Designing a nanobody against a Bacillaceae histidine phosphatase family protein

The target, a histidine phosphatase family protein: MTQICLVRHGQTEWNLLGKLQGQTDIPLNETGKRQAEECREFLKKSEWDVLITTSLMRARKTAEIINESLKLTIVEMDHFKERHFGEGEGLSREEREKRYPDFNFPYMESYEELVGRVQEGLEEIHAQFPAKKVLLVAHGAVINAVLREFHQEKGALEHVKLFNGCLTNLHFRSERWAVHSYNEVGHLSEHFKS

The starting nanobody: EVQLLESGGGLVQPGGSLRLSCAASGFSIRYSSMSWVRQAPGKGPEWVSGITGGIGRTYYADSVKGRFTISRDNSKNTLYLQMNSLRAEDTAVYYCARWLFIINRDEFILVYRGQGTLVTVSS

Co-folded model of the target and the binder:
């Protein structure tokens, strides 16, 4: 049974400012680095076979910090790169709600396109790492797409407010992916969970 | 079900150009790391060029840098290698390959390779 633990990257300044990041390449802030270290300390208690991340520096740096104790091969898979939000990138929550109340930005990646590439990436992981335990450092919209598509009650999780550094466990069994648990934060310091 | 089908090889004079194509099926090249590998007669395989999935960062062996250009057309699911200023030492069978990019070693690991296309650079 292939198992994936998805890790949402640590905090960036744009997370703090409420600015939509998408594929804009914003680095971790100091809090984000500490969240990654807390993920590392928790995840090192289990055995893992491979670490996967994206080309965006906030995900890559989170993965590198986790890997300081795990010493895994780090594979890049941009199937799991954050949703492109087009003209929404860089907008604060207030600006988005005023200008784009339906959350529909010019040049935004469609939900169907996002799901298509995420599903293709999950199929590749299953093909390349059969029966392996995989860490996947990724992004909020990607993890939400996984929850929406693969939770046992499909559609029951419409939009989960994910925490930076949260864990989501996905298992491949009976010829399909299934969400085992999501948005786990017990490893994070209490103030990161509020 | 994964297939890579190379084409565009042939005989060319020194200093000439060729464009190789690789039609992919069974997966999307847009998000996959792809490369060209060549094997000259009597020699082992040599990595030539690579392109990462997503953003499409490109990489080149020193022997071809400045002369060869890797590219892709995602709508046709096709990888290309533009080869300019060809030399006799470029004579080889050229393979299109699907790879995993290893960030912490800055290297590619072969997953699948096509059947290849022959390039002969000769007077």
């Amino acid at each position: 049974m292939t198992q994936i633990c998805l890790v949402r990257h640590g905090q960036t300044e744009w997370n703090l400012l409420g600015k939509l990041q998408g594929q804009t390449d914003i680095p971790l802030n100091e809090t984000g680095k500490r969240q990654a270290e807390e993920c590392r300390e928790f995840l090192k208690k289990s055995e893992w076979d491979v670490l996967i991340t994206t080309s965006l520096m906030r995900a890559r740096k989170t993965a590198e910090i986790i890997n300081e104790s795990l010493k895994l091969t780090i594979v890049e898979m941009d199937h799991f790169k954050e949703r492109h939000f087009g003209e929404g990138e860089g907008l604060s929550r207030e600006e988005r709600e005023k200008r784009y109340p339906d959350f529909n930005f010019p040049y935004m990646e469609s939900y169907e396109e996002l799901v298509g590439r995420v599903q293709e990436g999950l199929e590749e992981i299953h093909a390349q790492f059969p029966a392996k335990k995989v860490l996947l450092v990724a992004h909020g919209a990607v993890i939400n797409a996984v929850l929406r598509e693969f939770h046992q009650e499909k559609g029951a999780l419409e939009h989960v407010k994910l925490f930076n550094g949260c864990l989501t466990n996905l298992h491949f069994r009976s010829e399909r992916w299934a969400v085992h648990s999501y948005n786990e934060v017990g490893h994070l310091s209490e103030h990161f969970k509020s | 079900e994964v297939q890579l089908l190379e084409s565009g090889g042939g005989l060319v004079q020194p200093g000439g150009s060729l464009r190789l194509s690789c039609a992919a099926s069974g997966f999307s090249i847009r998000y996959s790391s792809m490369s060209w590998v060549r094997q000259a007669p009597g020699k082992g395989p040599e990595w030539v060029s690579g392109i990462t999935g997503g953003i499409g960062r490109t990489y080149y062996a020193d022997s071809v840098k400045g002369r060869f250009t890797i590219s892709r057309d995602n709508s046709k699911n096709t990888l290309y290698l533009q080869m300019n200023s060809l030399r006799a030492e470029d004579t080889a069978v050229y393979y299109c390959a699907r790879w995993l990019f290893i960030i912490n070693r800055d290297e590619f690991i072969l997953v699948y390779r096509g059947q290849g296309t022959l390039v002969t650079v000769s007077s």

The site centres on the target's Ile74 to Met77 strand, its flanking loops, and the helical residues Arg60, Arg117, Glu120, Glu124 and Gln128. The binder's CDR3 pairs with the strand through backbone hydrogen bonds, while CDR1 lies near the target's His79. Numbering is sequential along each chain, not an antibody scheme. Nothing here is measured: all structures and binding effects are computed predictions. Each step edits the incumbent, the best design so far.

1. Problem: The binder's Asp106, in CDR3, has no lasting contact with the target. What does D106G do?
Solution: The edit is predicted to be neutral, and the starting design remains the incumbent. Glycine finds no partner either, so the carboxylate probably adds little.

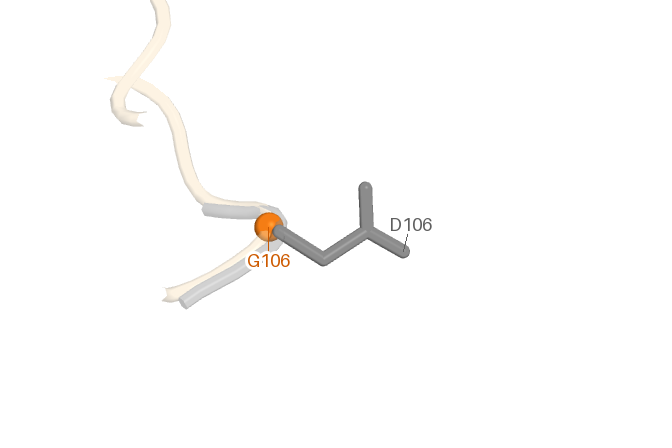
The D106G site, with no target residue near enough to draw; close-ups show old side chains gray, new ones orange and target residues blue. Throughout, dashed lines are the polar contacts of just the one model drawn; the description keeps to bonds found in a majority of the models.

2. Problem: The binder's Ile103 rests against the target's Arg60, Ile74 and Glu76, and its Asn104 hydrogen-bonds to the target backbone at Leu72 and Ile74. Its Ile55 and Arg105 only graze the surface. How do I55G, I103W, N104Y and R105P fare together?
Solution: The variant is predicted to bind far worse and is dropped. It cannot be placed reliably on the target. Two bulky rings and a proline may disturb the strand pairing, but no single edit can be blamed.

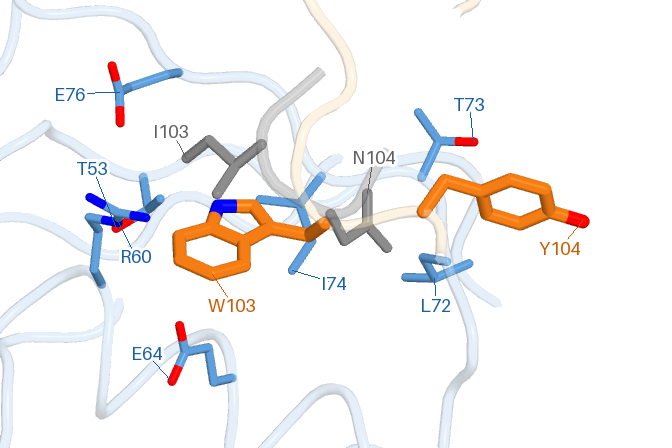
I103W and N104Y, with target residues including Arg60, Leu72, Ile74 and Glu76.

3. Problem: Ser28 in CDR1 hydrogen-bonds through its backbone to the target's Glu120. What follows from S28T?
Solution: The two designs are about level in silico, so serine stays. Threonine keeps the backbone bond and adds a side-chain bond to Glu120, which may do little more than replace a bond to water.

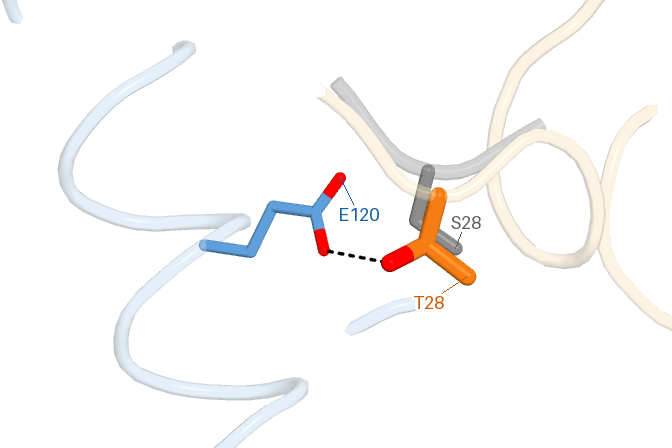
S28T beside the target's Glu120.

4. Problem: The binder's Tyr31 lies against the target's Asp78, His79 and Arg117. In CDR3, Ile102 and Val111 meet the target's Thr73 and Gln128 respectively, while CDR2's Ile55 makes only glancing contact. What comes of Y31K, I55Y, I102F and V111L?
Solution: This is expected to be a much weaker binder, and the incumbent stands. No dependable bound arrangement emerges. Several packing residues change at once, so their effects cannot be separated here.

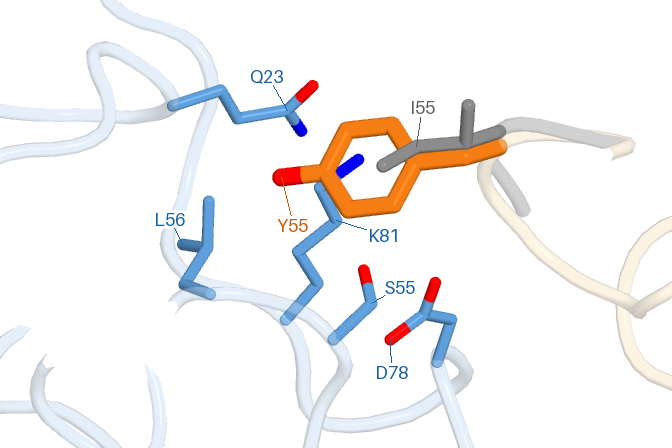
I55Y, laid onto the incumbent's pose, near the target's Gln23, Ser55, Asp78 and Lys81.

5. Problem: The binder's Ile55 brushes the target's Ser55, Asp78 and Lys81. How does a positive charge, I55R, fare there?
Solution: It is predicted to bind about as well and is not kept. Arginine forms a salt bridge with the target's Asp25 and lies against the target's Ser55, hydrogen-bonding to its backbone and side chain. The cost of ordering and desolvating a long side chain may cancel these gains.

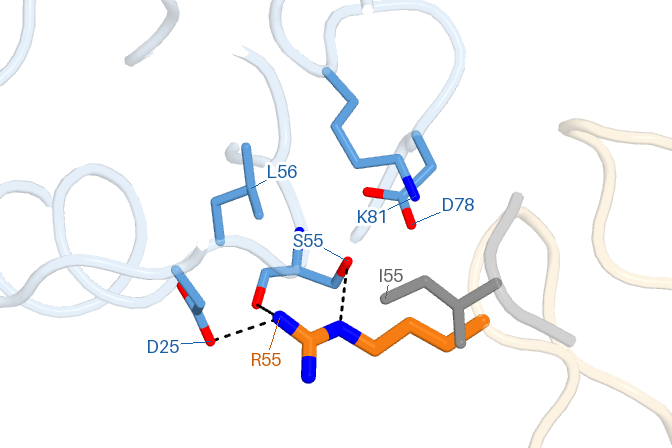
I55R with the target's Asp25, Ser55, Leu56, Asp78 and Lys81.

6. Problem: The binder's Ile103 contacts the target's Arg60, Ile74 and Glu76 and pairs backbones with Ile74. What happens with I103V, one carbon smaller?
Solution: The variant underperforms in silico, so isoleucine stays. Its placement on the target becomes uncertain. Valine also suits a strand, which suggests that isoleucine's extra reach matters for packing.

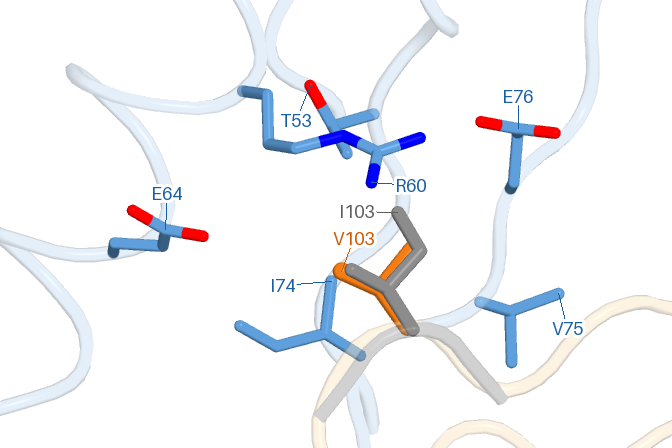
I103V among target residues including Thr53, Arg60, Ile74 and Glu76.

7. Problem: The binder's Asn104 hydrogen-bonds to the target backbone at Leu72 and Ile74. What is the effect of N104D, a side chain of nearly the same shape?
Solution: The edit is predicted to be strongly deleterious and is discarded. The complex has no trustworthy pose. An amide can donate hydrogen bonds to backbone carbonyls and a carboxylate cannot, which is a likely cause.

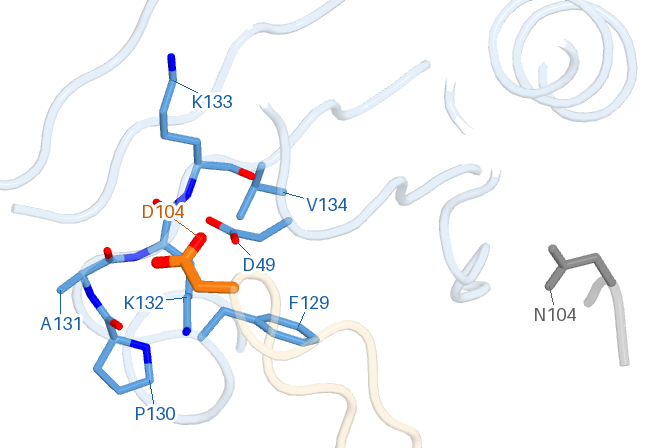
N104D, laid onto the incumbent's pose, with target residues including Asp49, Phe129 and Lys132.

8. Problem: The binder's Ile102 sits against the target's Thr73. How does I102F do alone?
Solution: It is far inferior by the score, and Ile102 is retained. No convincing pose is found; perhaps the ring cannot fit beside the paired strands. This edit could by itself account for step 4, though that does not clear the others made there.

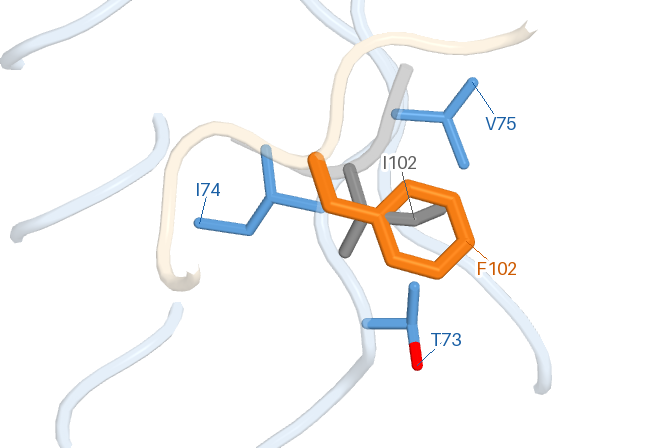
I102F beside the target's Thr73, Ile74 and Val75.

9. Problem: The binder's Ile55 still skims the target's Ser55, Asp78 and Lys81. What about a negative charge, I55D?
Solution: The variant is predicted to bind better and becomes the incumbent. The new aspartate lies close to the target's Glu76 and Asp78, where like charges would ordinarily repel. The contacts do not explain the gain.

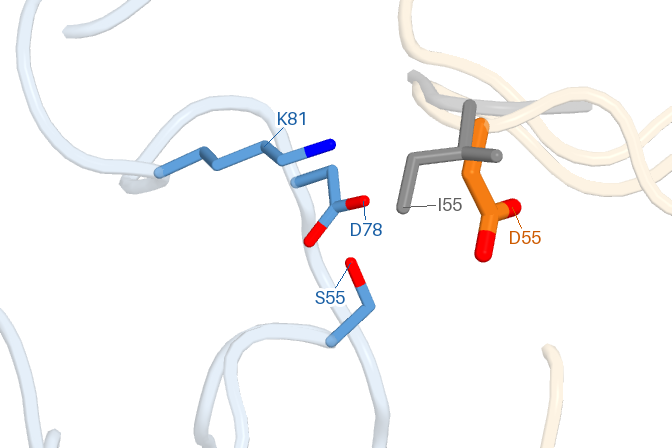
I55D with the target's Ser55, Asp78 and Lys81.

10. Problem: The backbone of the binder's Ser28 bonds to the target's Glu120. What does S28R change?
Solution: Predicted binding hardly moves, and the incumbent holds. Arginine trades the backbone bond for packing and a salt bridge with Glu120, while the binder's Tyr31 loses contact with the target's Asp78. Gains and losses plausibly balance.

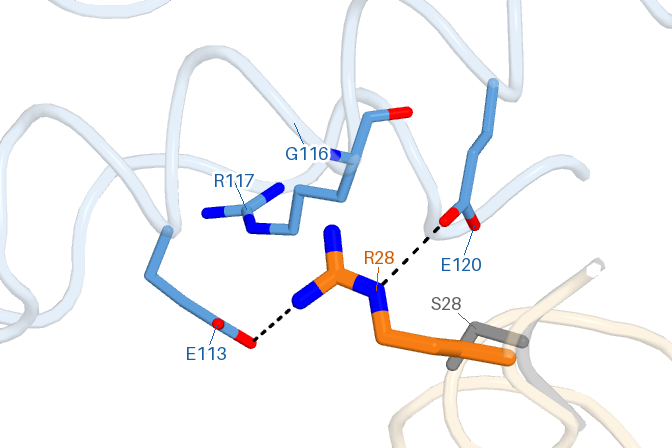
S28R with the target's Glu113, Gly116, Arg117 and Glu120.

11. Problem: Ser32 in CDR1 only just reaches the target's His79 and Glu120. How does S32D compare?
Solution: It is roughly equal by the score and is not adopted. Aspartate hydrogen-bonds to His79 but also approaches the target's Glu124, so repulsion may offset the new bond.

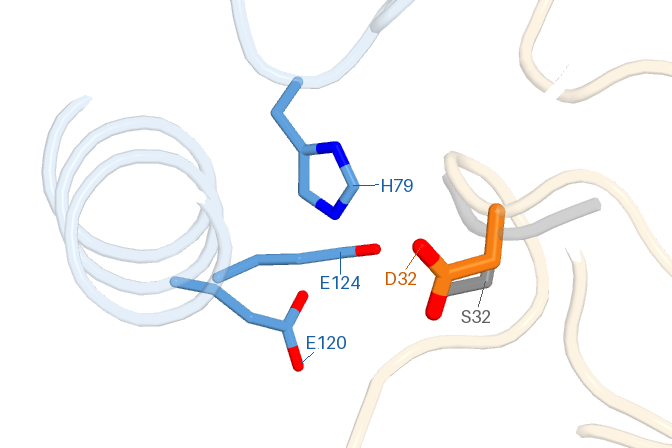
S32D with the target's His79, Glu120 and Glu124.

12. Problem: In CDR1, Phe27 grazes the target's Glu120 and Tyr31 covers the target's Asp78, His79 and Arg117. In CDR3, Arg98 forms a salt bridge with the target's Glu124, and Ile103 lies along the target strand. What results from F27S, Y31S, R98N and I103Y?
Solution: The combination is expected to be a weaker binder and is set aside. Ser27 has no steady partner, Ser31 retains only His79, and Asn98 loses the salt bridge. Tyr103 keeps the backbone pairing and hydrogen-bonds to the target's Glu64. The losses probably outweigh that bond, though no edit is isolated.

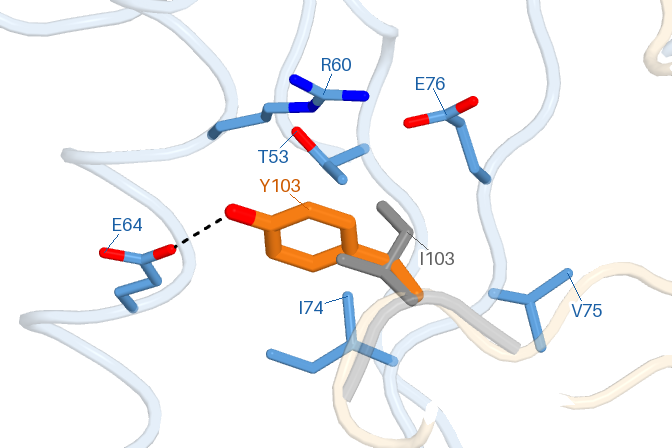
I103Y with target residues including Arg60, Glu64 and Ile74.

13. Problem: The binder's Phe101 and Ile103 pair backbones with the target's Glu76 and Ile74, while the binder's Ser28 and Arg98 engage the target's Glu120 and Glu124. What do S28T, R98Y, F101V and I103E do?
Solution: They underperform heavily in silico, and none is kept. The bound geometry is unresolved. S28T alone is neutral, so suspicion falls on the other edits, which remove a positive charge, remove a ring and put an acid near Glu76.

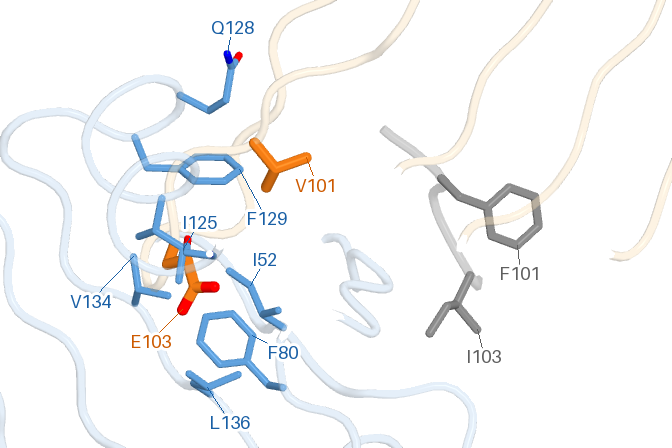
I103E and F101V, laid onto the incumbent's pose, with target residues including Phe80, Ile125 and Gln128.

14. Problem: The binder's Ser28 still makes its backbone bond to the target's Glu120. Where does S28H rank?
Solution: The edit is predicted to be neutral, leaving serine in place. Histidine keeps that bond and adds packing and a side-chain bond to Glu120, but the binder's Tyr31 and Ile103 lose touch with the target's Asp78 and Val75 respectively. As with threonine and arginine, extra contact with Glu120 seems to buy little.

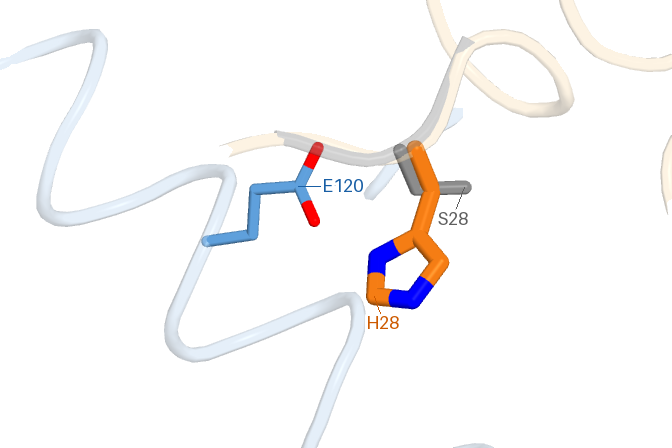
S28H beside the target's Glu120.

15. Problem: Trp99 in CDR3 makes no persistent contact with the target. What is the effect of W99V?
Solution: The variant is expected to be a much stronger binder and takes over as the incumbent. Val99 has no steady contact either, and the binder's Ile103 loses its contact with the target's Val75, so the interface offers no explanation. A smaller, β-branched residue may help CDR3 adopt its bound shape.

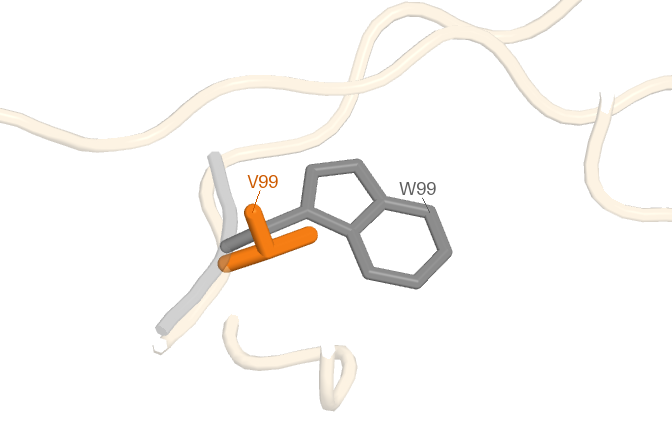
The W99V site, with no target residue near enough to draw.

16. Problem: The binder's Arg57 forms a salt bridge with the target's Glu76 but sits near the target's Arg60. The binder's Val111 leans on the target's Gln128, and binder residues Ile29 and Asp106 lack steady partners. How do I29F, R57F, D106G and V111S fare?
Solution: The variant outperforms the incumbent in silico, and all four edits are carried forward. Ser111 hydrogen-bonds to the target's Glu124, while Phe29, Phe57 and Gly106 make no lasting contact. The binder's Ser28 gains a bond to the target's Glu120, and the binder's Tyr31 leaves the target's His79 to bond with its Gln23 and touch its Lys81. The binder's Asp55 no longer lies close to the target's acids. Less repulsion and a reseated CDR1 may both help, but the credit belongs to the set.

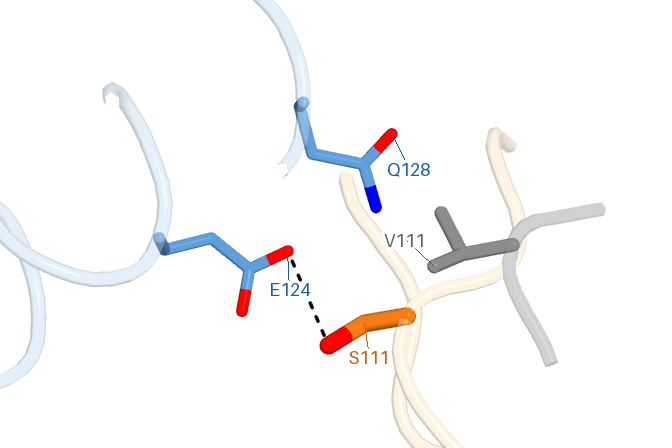
V111S with the target's Glu124 and Gln128.

17. Problem: The binder's Tyr31 now contacts the target's Gln23, Asp78, Lys81 and Arg117, and neighbouring Ser32 brushes the target's His79. The binder's Ile103 and Asn104 hold the target strand. What follows from Y31R, S32L, I103Y and N104L?
Solution: Predicted binding is far worse, and the incumbent stays. Arg31 forms salt bridges with the target's Glu109 and Glu113, Leu32 meets Asp78 and His79, and Tyr103 bonds to the target's Glu64. However, Leu104 loses the asparagine's contacts, and the binder's Phe101 no longer rests on the target's Glu76. Given step 7, the missing amide is a plausible contributor.

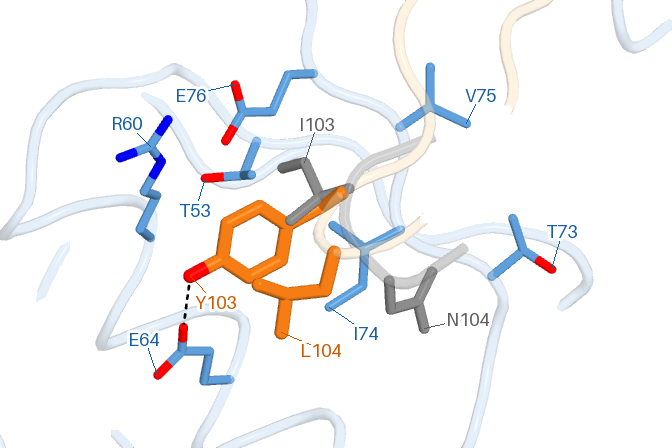
I103Y and N104L with target residues including Glu64, Thr73, Ile74 and Glu76.

18. Problem: The binder's Tyr31 hydrogen-bonds to the target's Gln23 and lies against its Asp78, Lys81 and Arg117. What does Y31N do?
Solution: The edit is predicted to be deleterious, so tyrosine stays. Asparagine keeps only the Asp78 contact, and the binder's Ser28 loses its side-chain bond to the target's Glu120. A short amide probably cannot span the patch that the ring and hydroxyl cover.

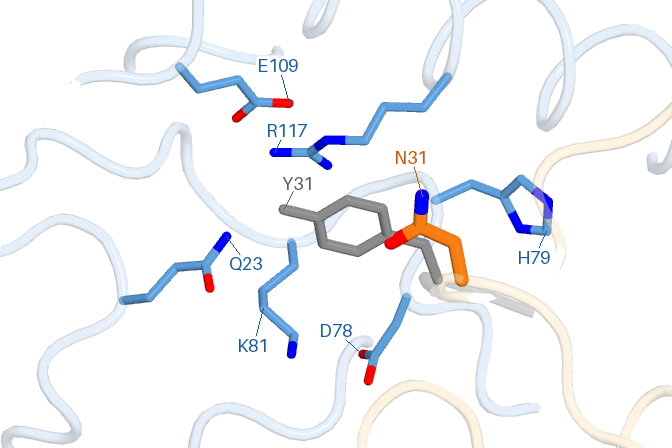
Y31N with target residues including Gln23, Asp78, Lys81 and Arg117.

The best design of the series is that of step 16. It carries I29F, I55D, R57F, W99V, D106G and V111S, and is predicted to bind far better than the start.

Its sequence: EVQLLESGGGLVQPGGSLRLSCAASGFSFRYSSMSWVRQAPGKGPEWVSGITGGDGFTYYADSVKGRFTISRDNSKNTLYLQMNSLRAEDTAVYYCARVLFIINRGEFILSYRGQGTLVTVSS

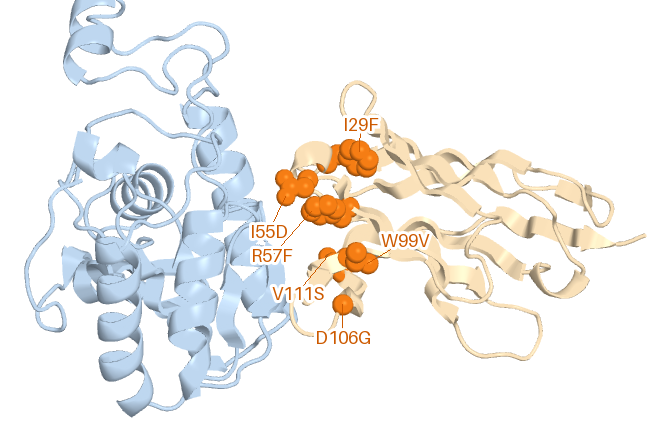
The whole final complex, with the target pale blue, the binder pale orange and side chains that differ from the start as orange spheres.

What does this target want from a binder? The predictions favor a CDR3 that pairs with the target strand through the backbones of Phe101 and Ile103, with the binder's Leu100 lying against the target's Val75, Met77, Glu124 and Gln128. They favor isoleucine at binder positions 102 and 103, and asparagine's hydrogen-bond donor at 104. Around this core, the preferred binder has a broad tyrosine at 31, and Arg98 and Ser111 as polar partners for the target's Glu124, although neither of those two positions is tested alone. Valine at 99 and aspartate at 55 are also favored, for reasons the contacts do not reveal.

The predictions argue against phenylalanine at binder position 102, a shorter side chain at 103 or 31, and an acid at 104. They give little reward for added polar contacts at 28 or 32, so a new hydrogen bond or salt bridge is not by itself a reason to expect stronger binding.